Minibinder variants against a VOC family protein

The target was a VOC family protein from Gammaproteobacteria, possibly a single domain of it. Its binding site combined a helix bearing hydrophobic and acidic side chains with nearby strands and loops, where glycines left the backbone accessible.

Target sequence: MIPNNADDKSEDKSMTQPLGTIRQLAYVVKDMNTALDYWINTLGARPFFTMEHAALENQKYYGEPTNADISVALGNSGDLQIELIVQHNEAKSVYKDFLEAGRQGVHHIALMPEDYAATHAQYLSSGHKPAFELSLGGAPVVYFDTLDKVGHYIELWDNSSVFKDMFLLVEDAAKNWDGSNPVRPMPLG

Starting minibinder, 64 residues: MDDEKMTPAELRQSIAEAEEEVRKNEAILNGPASKDYTDREKQDMRFQVGIHKYGLKRAEEGLQ

Folding the sequences together gives this model.
Amino acid sequence: MIPNNADDKSEDKSMTQPLGTIRQLAYVVKDMNTALDYWINTLGARPFFTMEHAALENQKYYGEPTNADISVALGNSGDLQIELIVQHNEAKSVYKDFLEAGRQGVHHIALMPEDYAATHAQYLSSGHKPAFELSLGGAPVVYFDTLDKVGHYIELWDNSSVFKDMFLLVEDAAKNWDGSNPVRPMPLG
Amino acid sequence: MDDEKMTPAELRQSIAEAEEEVRKNEAILNGPASKDYTDREKQDMRFQVGIHKYGLKRAEEGLQ
């Protein structure tokens, strides 16, 4: 007897996580240095790579243009990327909403689906609303408003080579940390 | 990120793609067209170059 469902990659068994796996856990913080100190020196996630005043393009907050000025720090806890975010200005954003609501805990999880466009369309067709949209490195990112479902946003990253290489850079550094420079700038060319 | 081993052909394709992105962005950053871009746009181009150069180094190490 030959298992006939092994060849049907559209079934749950062959596509166990078709919408992507969790690649990142993210926190919005009031003070980047305080958060970095805790994550590095208490929790042992290091090094972190910073993007000061990240060049986020084409930002939309619930469909309306905005210009959130954020800095981020990316590190790894094992295979899971940890992102710390501070917003510098008063522009409308999902980051500012989180702090104004008095929320504590995880701001979002991030997925990197193999087919971003198809996954994005699937979220829309099932009734999810885009809360925040942007591009970085020429590739799109979207946050879906899932607060009433899971208590935080769900972020999708395009499966671009720049995003994949960025995730690998941070992961490799954590695996091979040499004991120095626990906070580093993201490499720029 | 699954760190599955890539075949040599897949690694060469990844290298070619990253090299093209680096060439495109460096041509803008280092040439007369740079005057047509904002500082933020150029910062994003430098981000892409830096990240892709890391990816190139990693891919080349996989080929030996």

The structures here were predicted, and every change in binding was computed from them rather than measured.

The binder met the site with its third helix. In the middle, F47 and I51 lay against a hydrophobic patch formed by target V162, M166 and M186. Binder D44 and R46 hydrogen-bonded to the target's backbone at G137 and G189, respectively, while binder Y54 and R58 reached target D172. Each variant was built on the current lead, initially this design, and compared with it. Mutations always refer to the binder.

1. D44H+R46M was predicted to bind far more weakly. The variant could not be placed reliably on the target, so its contacts were unknown. Removing the aspartate that bonded to target G137 may have mattered, though either mutation could have been responsible.

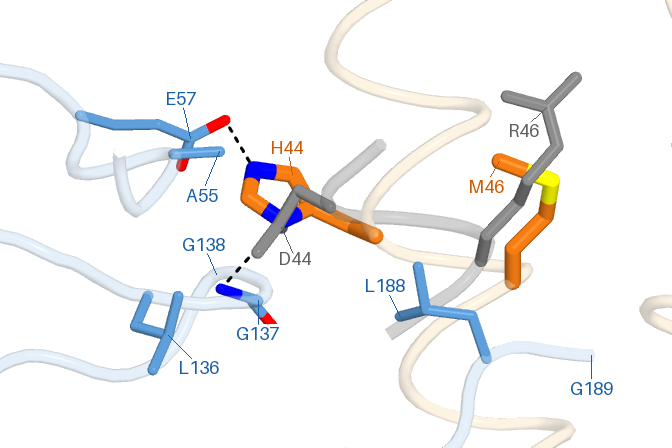
D44H+R46M near target G137 and G189, with old side chains gray, new ones orange and target residues blue. Throughout, dashed lines are the polar contacts of just the one model drawn; only those that persist from model to model count as bonds in the text.

2. With D44Y+G55M, computed binding went down sharply, again without a dependable arrangement. Tyrosine put a large ring where aspartate had met the target backbone, and methionine added bulk where glycine had grazed target D165. Crowding at either spot was plausible.

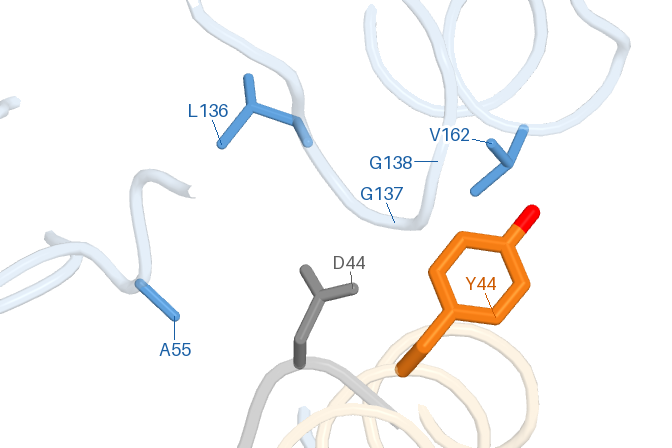
D44Y beside target L136, G137 and G138.

3. M1Q+Q43M decreased predicted affinity. Binder residue 1 lost a faint contact with target K164, while M43 settled against target A55 and L188, and binder R40 gained a salt bridge to target E57. These mostly added contacts did not explain the decline.

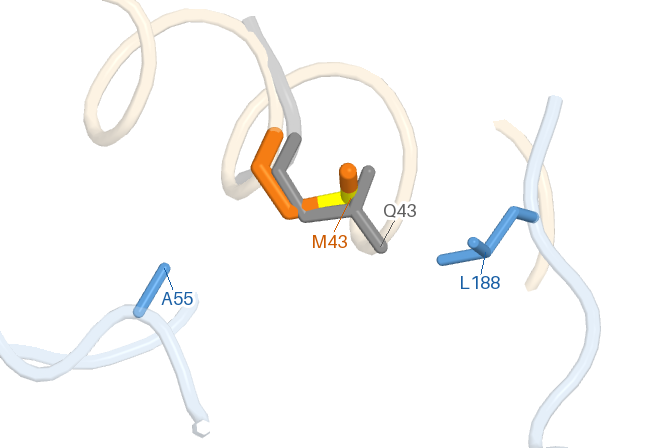
Q43M with target A55 and L188.

4. D2T+R58T was predicted to bind much more weakly, and its position was uncertain. Binder D2 had made no lasting contact, whereas R58 had rested on target L168 and paired with target D172. Short, uncharged threonine probably could not replace that arginine.

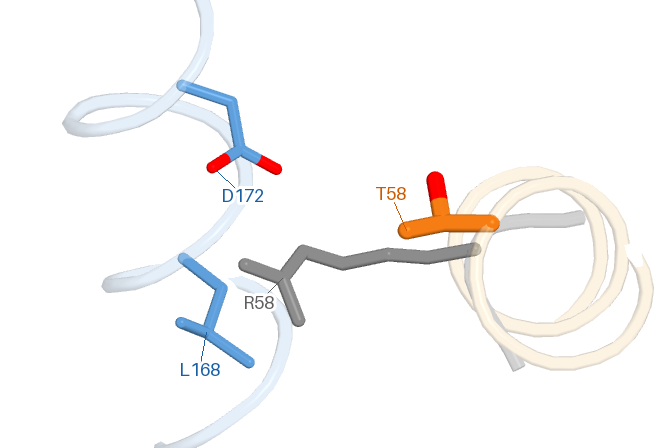
R58T near target L168 and D172, with the variant overlaid on the earlier design's pose.

5. R40T+E41H increased predicted affinity and became the current lead. T40 still touched target A55, although the arginine's bond to the backbone of target A54 was gone. Binder E41 had only brushed target E57, but histidine lay against it and formed a hydrogen bond. Replacing an acid near another acid plausibly helped, though the mutations were not tested separately.

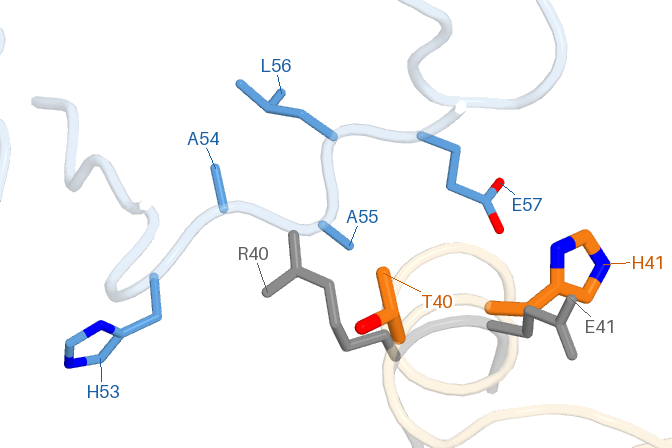
R40T+E41H beside target A54, A55 and E57.

6. For Q43F+Q48S, computed binding fell steeply, and the binder shifted. Q43 had bonded to the backbone of target H53 and touched target A55; phenylalanine, whose side chain cannot make that bond, merely grazed target L136. The shorter S48 lost the contact with target G137.

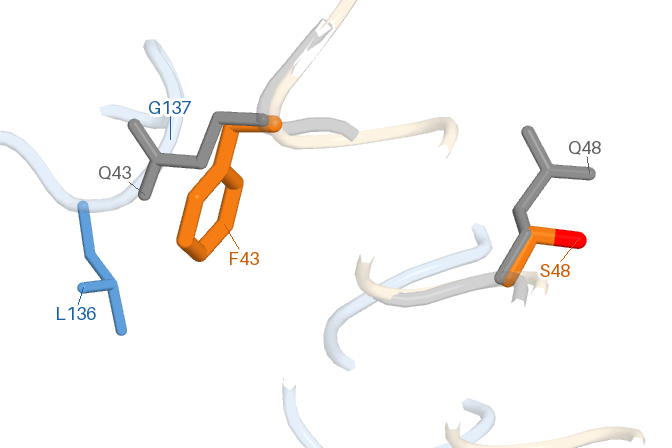
Q43F+Q48S near target L136 and G137, with the old binder overlaid on the new pose.

7. D2N+R46E was predicted to bind more weakly. Binder residue 2 stayed out of the interface. E46 kept the main-chain hydrogen bond to target G189 but lost arginine's packing there. Since G189 ended the target chain shown, repulsion from its terminal carboxylate may also have contributed.

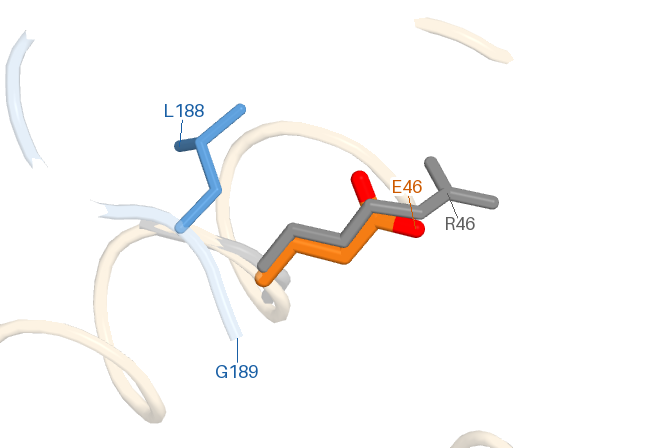
R46E with target L188 and G189.

8. H41K+I51M left predicted affinity about the same, and neither mutation was kept. Lysine gave up histidine's hydrogen bond to target E57. Methionine retained isoleucine's contacts and also reached target L169, so a loss and a gain may have cancelled.

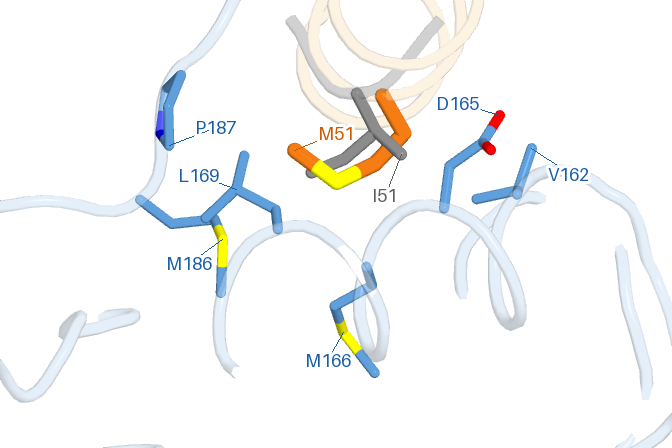
I51M among target V162, D165, M166, L169 and M186.

9. Computed binding was essentially unchanged by V49T+H52V, and the current lead stayed. Threonine, similar in shape to valine, still rested on target G189. V52 nearly lost histidine's contact with target V162, suggesting that this contact was not essential.

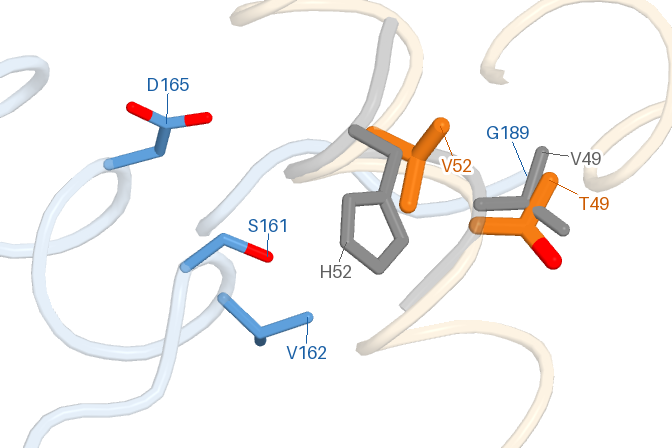
V49T+H52V near target G189, S161 and V162.

10. With D3I+R46L, predicted affinity decreased. Binder residue 3 had no stable contact before or after. Leucine preserved both the backbone bond and the packing at target G189, so the contacts offered no clear explanation, though losing the positive charge might have mattered.

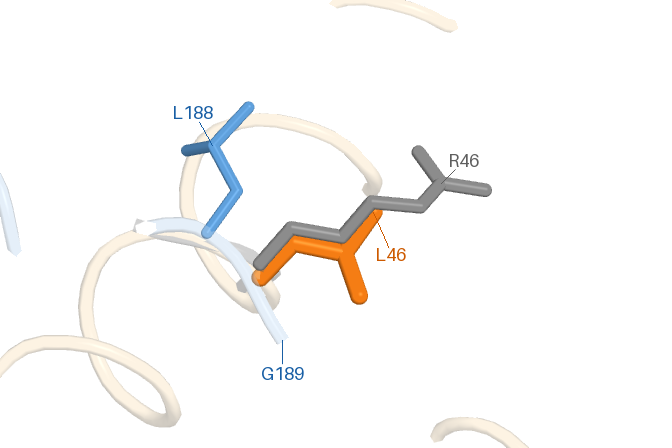
R46L beside target L188 and G189.

11. I51M+L56I was predicted to bind more tightly and became the current lead, retaining R40T+E41H. Methionine met target V162, D165, M166 and M186, as isoleucine had, while binder residue 56 remained off the interface. Nearby, binder Q48 gained contact with target V162, and binder Y54 with target L168. The helix may have seated more snugly, but neither mutation could take sole credit.

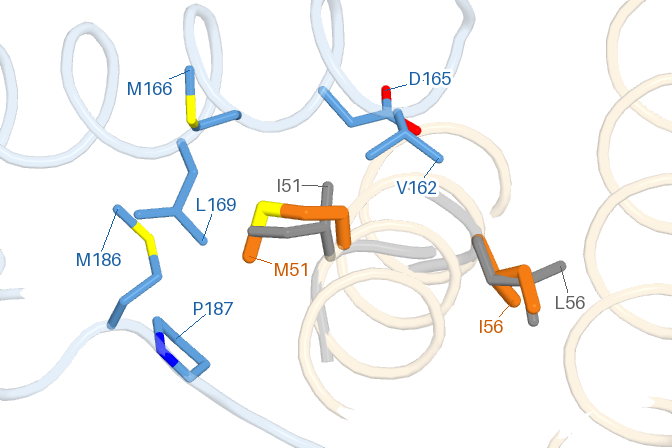
I51M+L56I with target V162, D165, M166 and M186.

12. R46S+Q48H sent computed binding down. Histidine kept glutamine's contacts with target G137 and V162. Serine held the backbone bond to target G189 but no longer packed there, again suggesting that arginine's long, charged side chain was useful.

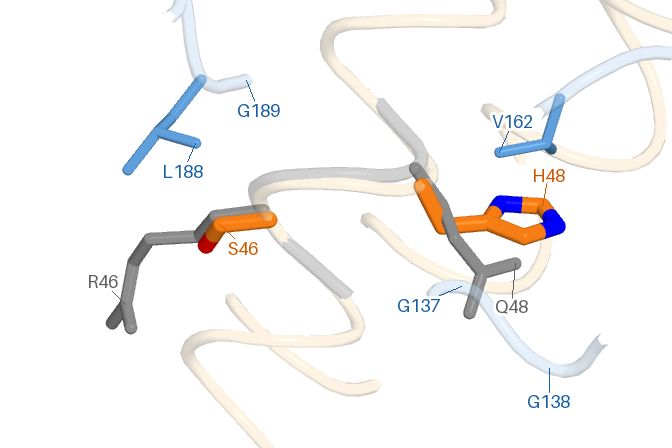
R46S+Q48H near target G189, G137 and V162.

13. Predicted affinity decreased greatly with R46K+M51Y, and no trustworthy complex emerged. Lysine preserved the charge near target G189, though not arginine's shape. A rigid tyrosine may have been too bulky for the space methionine had filled beside target M166 and M186.

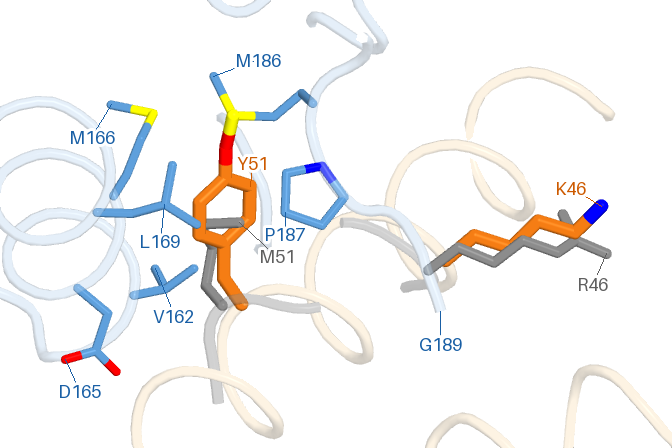
R46K+M51Y with target G189, V162, M166 and M186.

14. D44I+Y54F was predicted to bind more weakly. Isoleucine removed a negative charge near target E57 and packed there, but sacrificed hydrogen bonds to the backbone of target G137 and G138. Phenylalanine stayed on target L168 and L169 but lacked the hydroxyl that had bonded to target D172. New packing apparently did not repay the lost polar contacts.

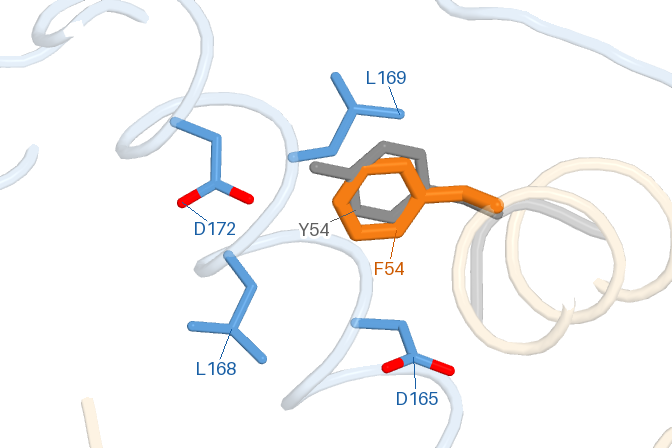
Y54F beside target D165, L168, L169 and D172.

15. With Y54L+R58V, computed binding went far down, leaving the binder's placement unresolved. Both original side chains had touched target L168 and bonded to target D172. Their smaller, nonpolar replacements could offer that acid neither a hydrogen bond nor an opposite charge, a likely reason for the loss.

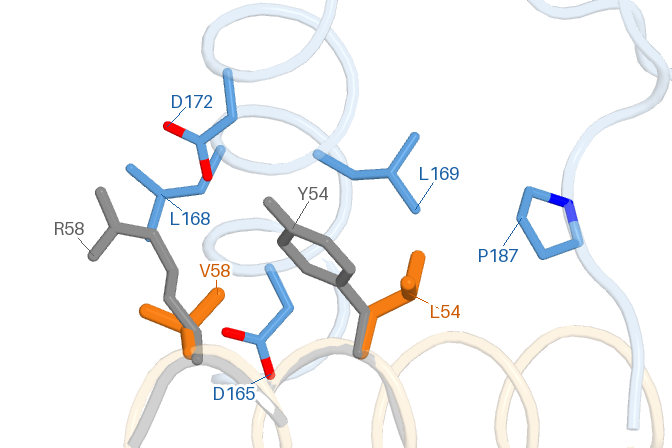
Y54L+R58V near target L168, L169 and D172, with the variant overlaid on the earlier design's pose.

16. H41R+M51V lowered predicted affinity. Arginine traded histidine's hydrogen bond and packing at target E57 for a salt bridge. Valine fell short of target M186, and binder Y54 lost touch with target L168. An underfilled hydrophobic patch may have outweighed gains elsewhere, including a bond from binder H52 to target D165.

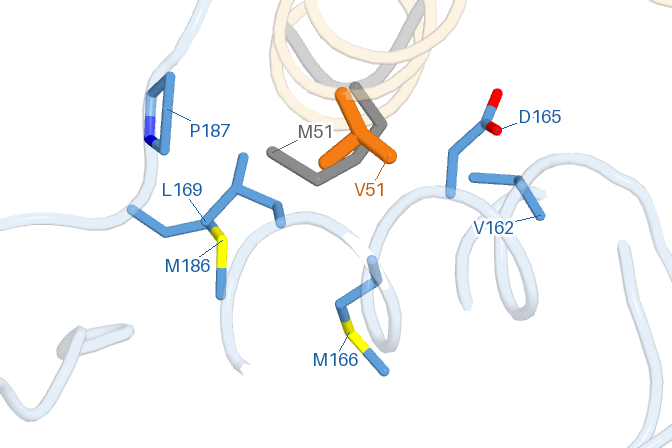
M51V among target V162, D165, M166 and M186.

17. D44P+R58K was predicted to bind far more weakly. Lysine preserved the contact with target L168 and the salt bridge to target D172. Proline lost the bonds to target G137 and G138, while binder T40 and H41 let go of target A55 and E57. Lacking a backbone amide hydrogen, proline may have distorted this stretch of helix.

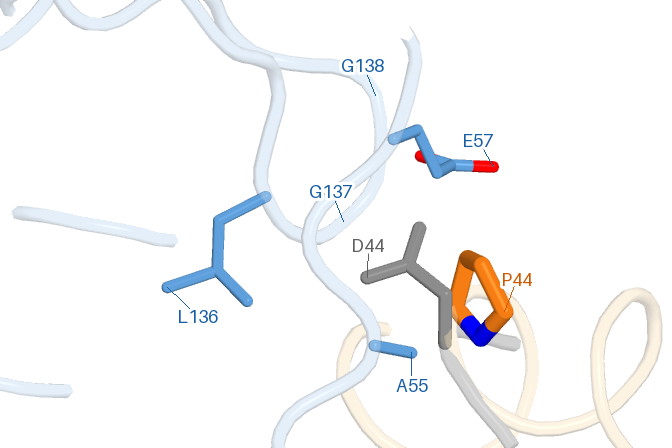
D44P with target A55, E57, G137 and G138.

The best design overall was variant 11, carrying R40T+E41H+I51M+L56I. It had a confidently modelled interface and was predicted to bind far more tightly than the start.

Final sequence: MDDEKMTPAELRQSIAEAEEEVRKNEAILNGPASKDYTDTHKQDMRFQVGMHKYGIKRAEEGLQ

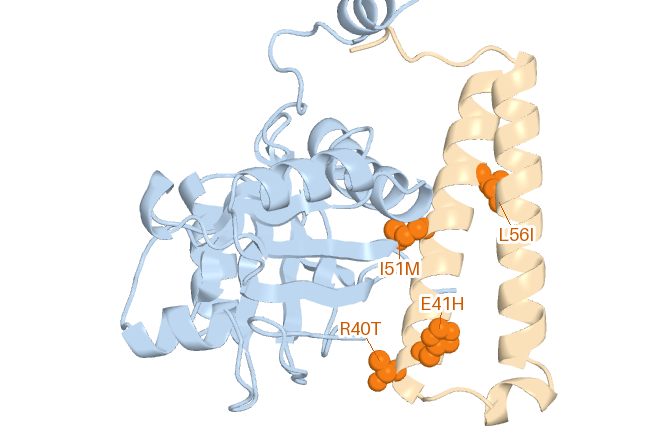
The final complex, with the target pale blue, the binder pale orange and side chains that differ from the start as orange spheres.

So what did this target want from a binder? The predictions favored a helix with a hydrophobic center and polar anchors on either side. Binder F47, which was never varied, lay against the target's M51, L136, V162, M166 and M186. At binder position 51, flexible methionine belonged to the best design, while variants with smaller valine or bulkier tyrosine fared worse.

On one side, the predictions favored binder H41 against target E57, and binder D44 bonding to the target's glycine loop despite the like charge nearby. On the other, they favored binder Y54 and R58, which combined packing on target L168 with polar bonds to target D172. Every variant that replaced binder R46, beside target G189, lost ground, whereas binder positions 49 and 52 tolerated the changes tried.

Because mutations came in pairs, these preferences remained inferences. The predictions argued against bulky or nonpolar residues and proline at binder position 44, against stripping target D172 of its partners, and against assuming that extra contacts alone would improve a design.